Mutating a minibinder against ClpS

Our target was the bacterial ATP-dependent Clp protease adapter protein ClpS: MPGTAPLPTRKKESETDQDARKAPLWKVIFHNDNKTTMNFVIYVLMQFFGHSLERATEIMLDVHKTGQGIAGVYPREVAELKQEQTVSAARGQKFPLVVTIEADE

We started from this 84-residue minibinder: SPEEARAVREAFERLVEALAEVARPDEAEELRRRLYRFYRSLDIRDPRFGPRLKAAIIELAFRFGVDLSDVAEPLLDLADALRQ

Folding the sequences together gives this model.
Amino acid sequence: MPGTAPLPTRKKESETDQDARKAPLWKVIFHNDNKTTMNFVIYVLMQFFGHSLERATEIMLDVHKTGQGIAGVYPREVAELKQEQTVSAARGQKFPLVVTIEADE
Amino acid sequence: SPEEARAVREAFERLVEALAEVARPDEAEELRRRLYRFYRSLDIRDPRFGPRLKAAIIELAFRFGVDLSDVAEPLLDLADALRQ
């Protein structure tokens, strides 16, 4: 005799996604310095953050002009990974780029 | 406005000269030609004019091996003119 099929299980879908406050996203922030090149910043923004050349350029100019710029906004674990990835790449080129994260609120 | 368009053109011209100064001497004229050709292909009244111009300048600077830090001031001046 063939084996038993599992009984279908119905799970009533919760409405919590519509009523619940979402966990805050986190900004990844680049800070300007006098050694990290503009070219490196654009490279990282395109390669690690997935920005178009147009968007990467705008962010890089913000970093240079105002002292900081938001590279992206992500769930906390992703923001932490992006921060680590960027800092590791910067230190590999001997750049002192400072990358911070903060809640997007 | 005619004054804003003039300011953009003048900032662009200053950036072109800065880029040509730091490019390899045997490529400076080609870089100038490509930058002006691209600039003239754009409609300044198009809301994407500024982003497209900036991206093209950066792409051409990379292609011609320019270190953007060498042209940071005129690059920022152009970006400021485009934000008006």

The structures were all predicted, and every verdict on binding was computed from them, not measured.

The first mutant, I58→W, was predicted to bind far worse than the starting design. In the binder's third helix, I58 had rested against target L53 and T57. With tryptophan there, the binder could not be placed reliably, perhaps because the large ring did not fit between the two proteins.

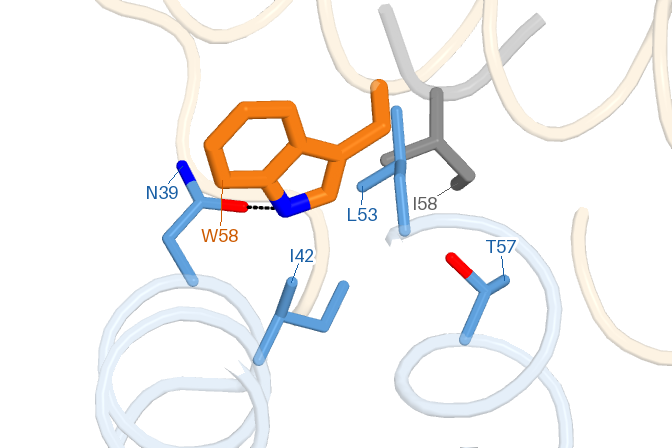
I58→W, with the old side chain in gray, the new one in orange, and target N39, I42, L53 and T57 in blue. In every panel, a dashed line is a polar contact in that particular model; the description keeps to bonds found in a majority of the models.

A72→F, in the binder's fourth helix, was expected to reduce affinity sharply. The alanine had sat against target M38, and the mutant had no convincing bound arrangement. A spot that suited a methyl group probably lacked room for a phenyl ring.

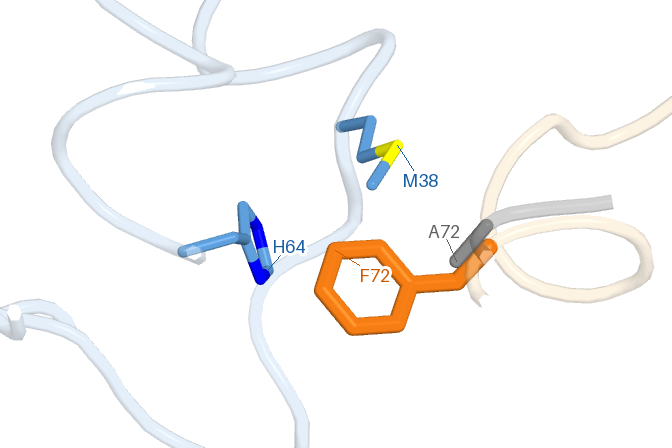
A72→F beside target M38 and H64.

Farther along that helix, D80→E was predicted to destabilize the complex severely. D80 had formed a salt bridge with target K65. Glutamate kept the charge and added only one methylene, so reach may have mattered, but the modelled complex was too uncertain to show why.

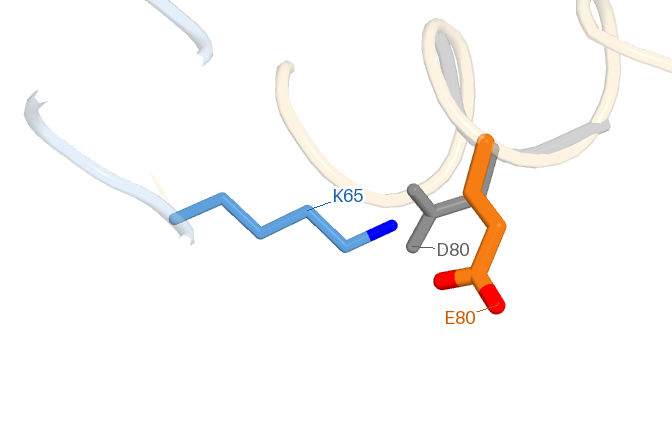
D80→E beside target K65.

E59→R, in the third helix, was predicted to improve binding. The glutamate had only grazed target L53, whereas arginine packed against it, plausibly using its longer hydrocarbon stem to cover the leucine. This mutant became the parent sequence, on which further mutations were made and against which they were judged.

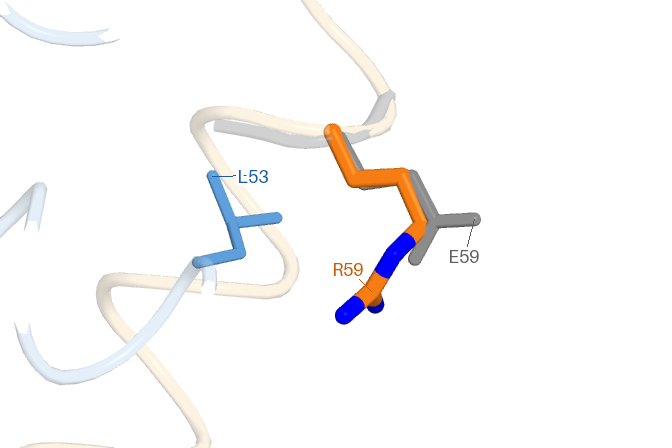
E59→R next to target L53.

With F62→H, the binder was predicted to bind much worse. From the third helix, F62 had lain against target N39 and I42, while histidine merely brushed N39. The smaller, more polar ring seemed a poor partner for the hydrophobic isoleucine.

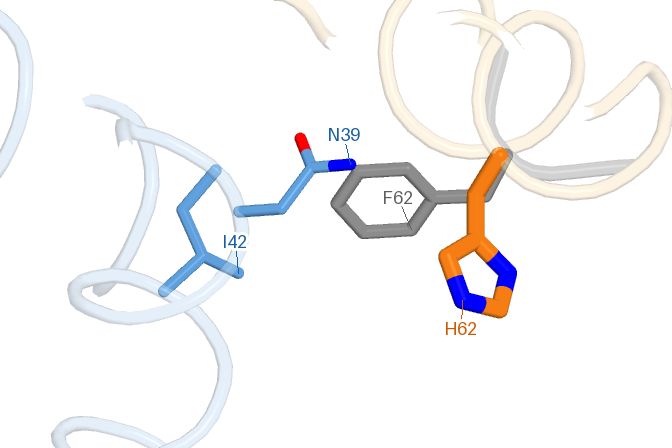
F62→H with target N39 and I42.

D80→I was expected to reduce affinity greatly. Isoleucine could not replace the salt bridge to target K65, and no dependable binding mode emerged. Together with the glutamate result, this suggested that both the charge and the shape of aspartate mattered.

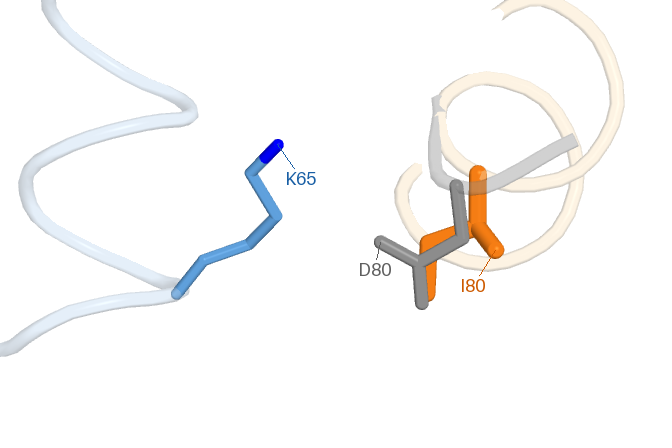
D80→I near target K65.

L68→K, in the fourth helix, was predicted to impair binding severely. The leucine had nestled against target M38 and N39, with a backbone hydrogen bond to N39. The mutant's position on the target was unresolved, but burying a charge in that packing would probably have been costly.

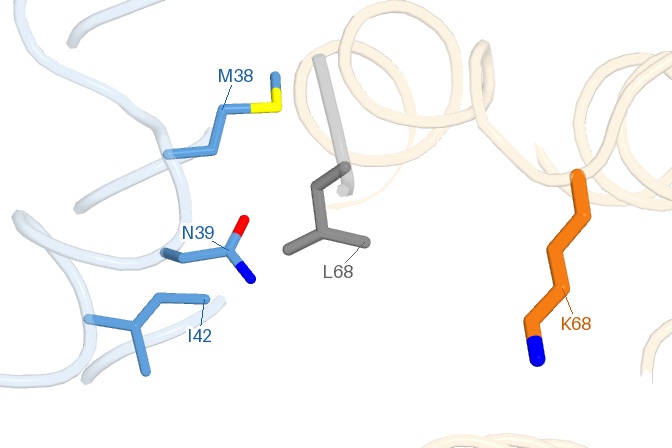
L68→K, laid onto the earlier design's pose, with target M38, N39 and I42.

The opposite charge, L68→D, was predicted to destabilize the complex greatly. Again, no reliable arrangement replaced the leucine's contacts with target M38 and N39. Since both charges fared badly, the likelier cause was the loss of a hydrophobic side chain.

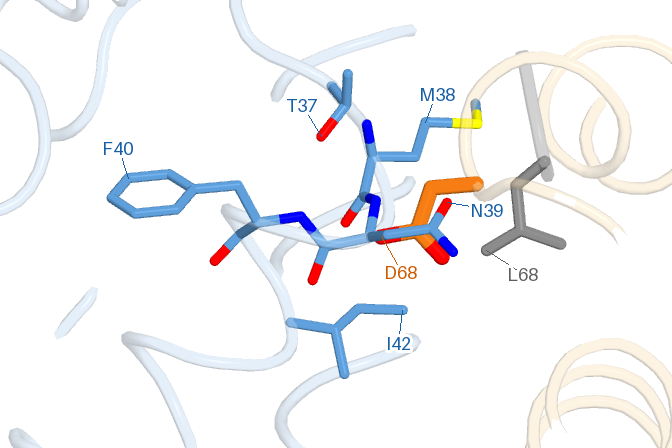
L68→D, laid onto the earlier design's pose, with target T37, M38, N39, F40 and I42.

The double mutant R59→M and L68→S was predicted to bind far worse. It replaced the arginine lying on target L53 and the leucine lying on target M38 and N39, and its docking was uncertain. The earlier results at binder position 68 made serine a suspect, but the two effects could not be separated.

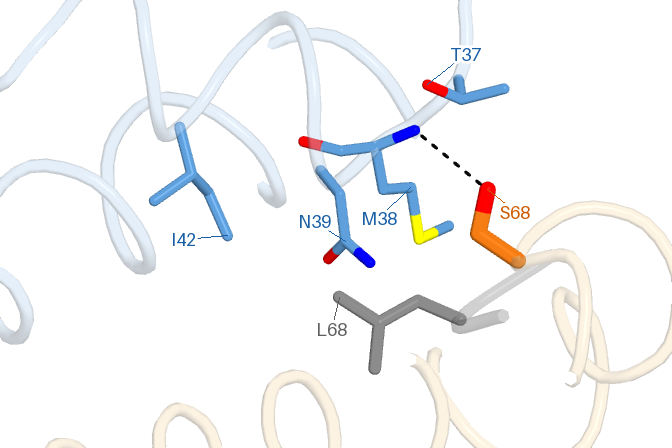
L68→S with target T37, M38, N39 and I42.

D67→N, in the loop before the binder's fourth helix, was expected to enhance affinity. Aspartate had made glancing contact with target N39, and the neutral asparagine lightly touched both T37 and N39. Elsewhere, a salt bridge between binder R48 and target E54 disappeared. These contacts did not explain the gain, but N67 joined R59 in the parent sequence.

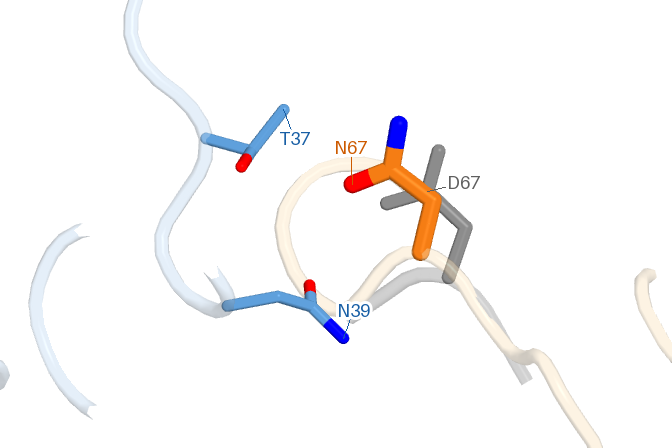
D67→N beside target T37 and N39.

S69→D, early in the fourth helix, was predicted to stabilize the complex. Aspartate preserved the serine's hydrogen bond to the backbone of target M38 and added packing against target T37 and M38. Binder R48 also regained its bridge to target E54, and binder R83 came to rest on target K65. The broader contact may have accounted for the improvement, and D69 was carried forward.

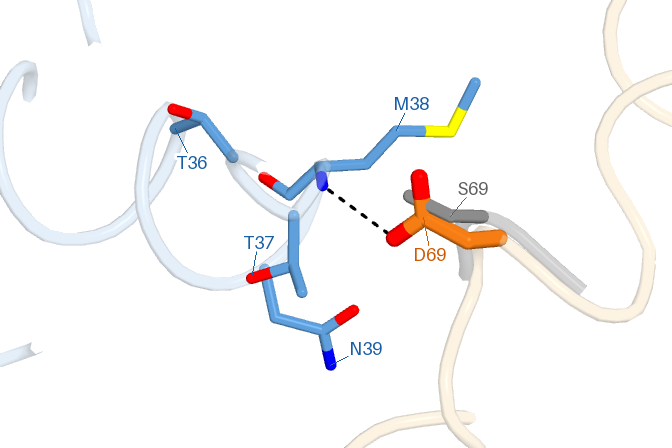
S69→D with target T36, T37, M38 and N39.

Together, L68→H and A72→K were predicted to impair binding drastically. Both original side chains had touched target M38, with the leucine also reaching N39, and the mutant found no trustworthy placement. Polar groups probably suited the methionine poorly, although neither mutation could be blamed alone.

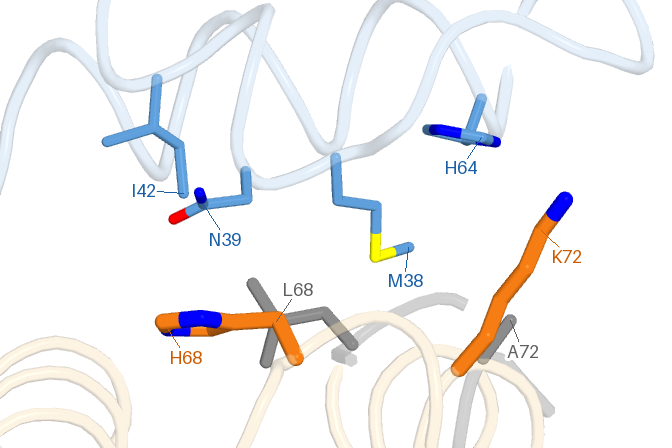
L68→H and A72→K with target M38, N39, I42 and H64.

I58→L was expected to reduce affinity. In the parent sequence of that point, I58 leaned on target L53. Leucine met target I42 and T57 instead, and binder R83 lost its packing against target K65. Because the two side chains are the same size, the difference probably lay in their branching and in which neighbors they could reach.

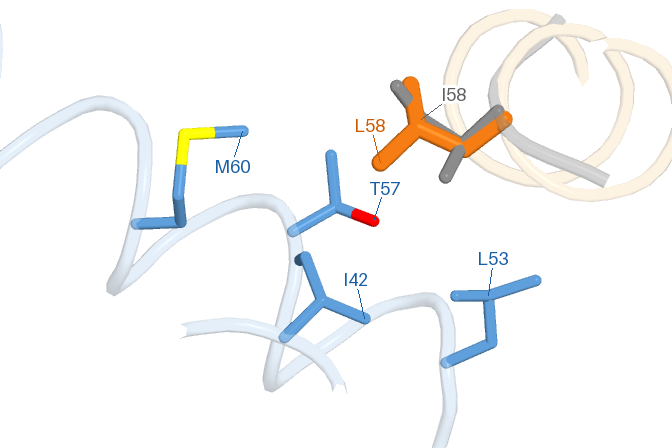
I58→L among target I42, L53, T57 and M60.

The F62→P mutant was predicted to bind worse. Proline only skimmed target N39, where the ring had covered N39 and I42. Binder V66 and L68 lost their backbone hydrogen bonds to target N39, and binder I58 left target L53, although binder L76 gained contact with target L61. Besides removing the ring, proline may have distorted the helix and the loop after it.

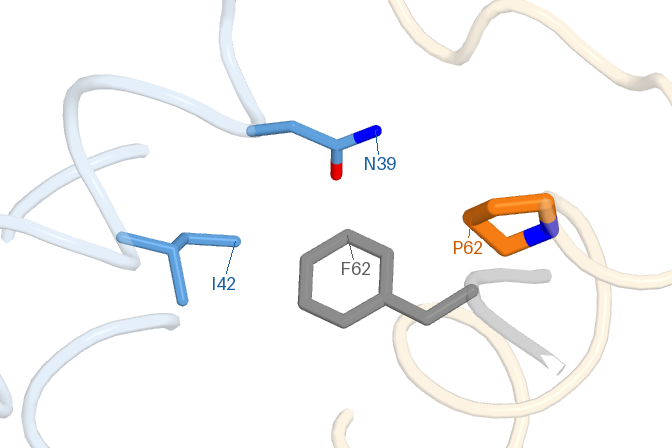
F62→P beside target N39 and I42.

At the binder's N-terminus, S1→D was predicted to leave binding essentially unchanged. Neither residue made a lasting contact with the target. Binder R83 lost its packing on target K65 at no evident cost, and the parent sequence kept its serine.

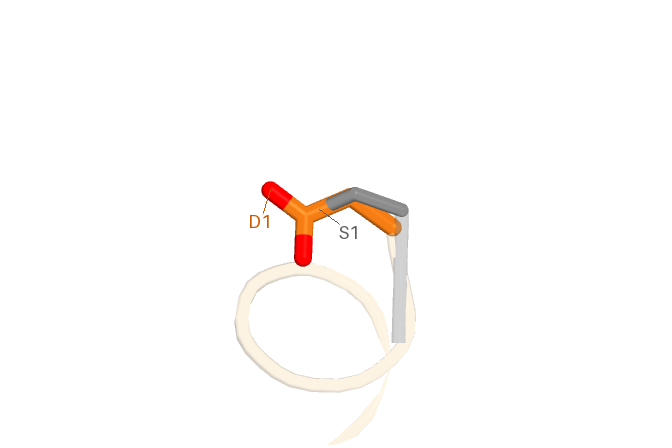
S1→D, with no target residue close enough to be drawn.

I44→Q was expected to make little difference to affinity. This binder loop position did not steadily engage the target with either side chain, which probably explained its tolerance of a polar residue. The mutation was not retained.

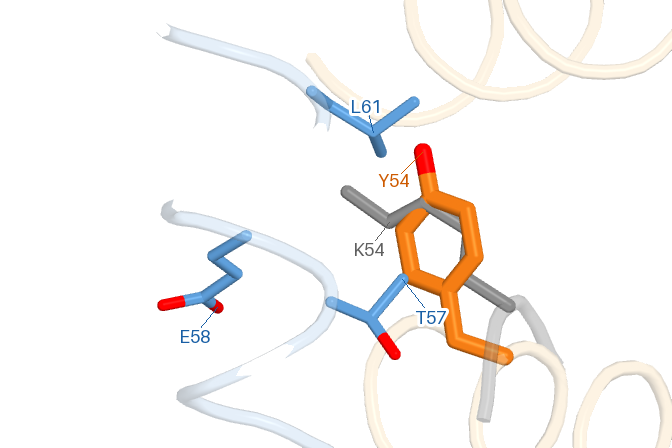
I44→Q, with no target residue near enough to appear.

K54→Y, in the third helix, was predicted to destabilize the complex strongly. The lysine had formed a salt bridge with target E58. Tyrosine instead lay against target T57 and L61, and binder P51 picked up contact with target E54. The added packing apparently could not make up for the lost charge pair.

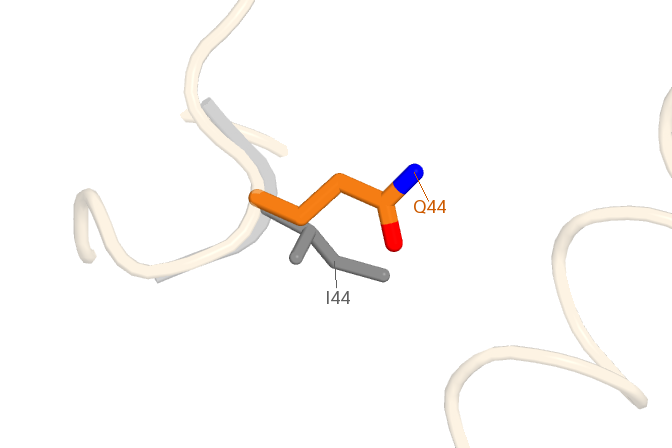
K54→Y with target T57, E58 and L61.

Next door, A55→W was predicted to impair binding greatly. Alanine had fitted against target L53 and E54. Tryptophan kept only L53, while binder P51 now touched target E54. The bulky ring may have disturbed the close approach of the two helices.

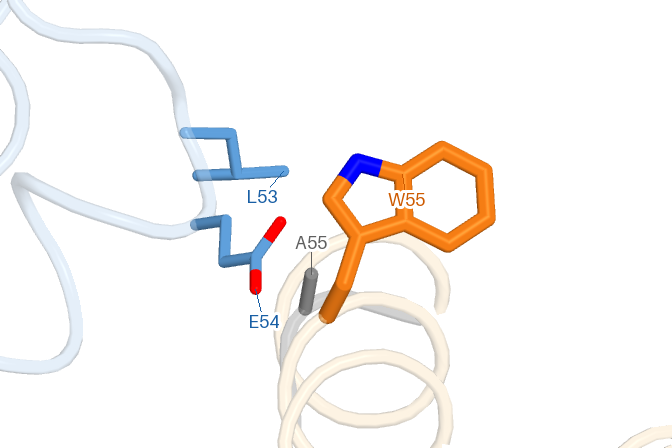
A55→W beside target L53 and E54.

The pair I58→V and R83→D was expected to enhance affinity. Where isoleucine had contacted target L53, the smaller, similarly branched valine reached I42, L53 and T57. In the fourth helix, R83 had held a positive charge against target K65, and aspartate turned that likely repulsion into a salt bridge. Binder L76 also gained packing on that lysine. Either mutation or both could have helped, and both were kept.

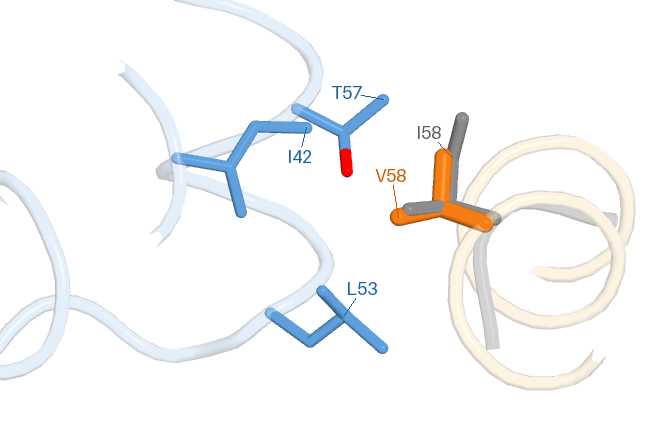
I58→V among target I42, L53 and T57.

That mutant was the best design overall. It carried I58→V, E59→R, D67→N, S69→D and R83→D, had a confidently modelled interface, and was predicted to bind far better than the start.

Its sequence was: SPEEARAVREAFERLVEALAEVARPDEAEELRRRLYRFYRSLDIRDPRFGPRLKAAIVRLAFRFGVNLDDVAEPLLDLADALDQ

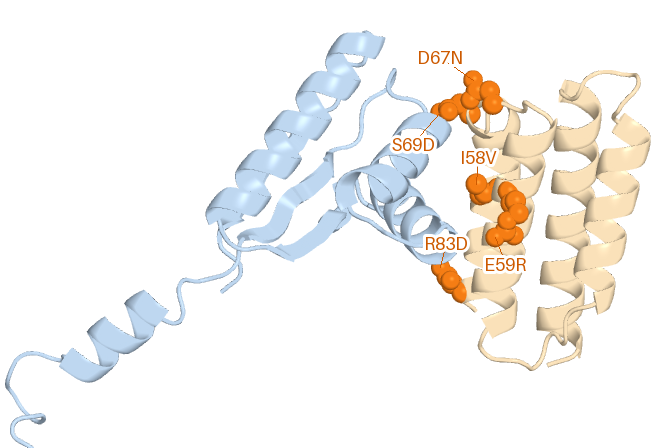
The whole final complex, with the target in pale blue, the binder in pale orange and the side chains that differ from the start as orange spheres.

So what did ClpS want from a binder? Along the binder's third helix, the predictions favored closely fitting side chains: a small A55 against target L53 and E54, a compact, beta-branched residue at 58 among target I42, L53 and T57, a long R59 over target L53, and a hydrophobic F62 ring on target N39 and I42. Around target T37, M38 and N39, they favored a neutral N67, a hydrophobic L68, a hydrogen-bonding D69 and a small A72, with backbone hydrogen bonds linking binder V66 and L68 to target N39.

Farther on, binder L75 and L76 covered target L61 and K65. The predictions also favored complementary charges, with binder K54 facing target E58, and short acidic side chains at binder positions 80 and 83 facing target K65. They argued against bulky rings at binder positions 55, 58 and 72, charged residues at 68, histidine or proline at 62, and giving up the salt bridges at 54 and 80. Even conservative mutations, I58→L and D80→E, were predicted to impair binding.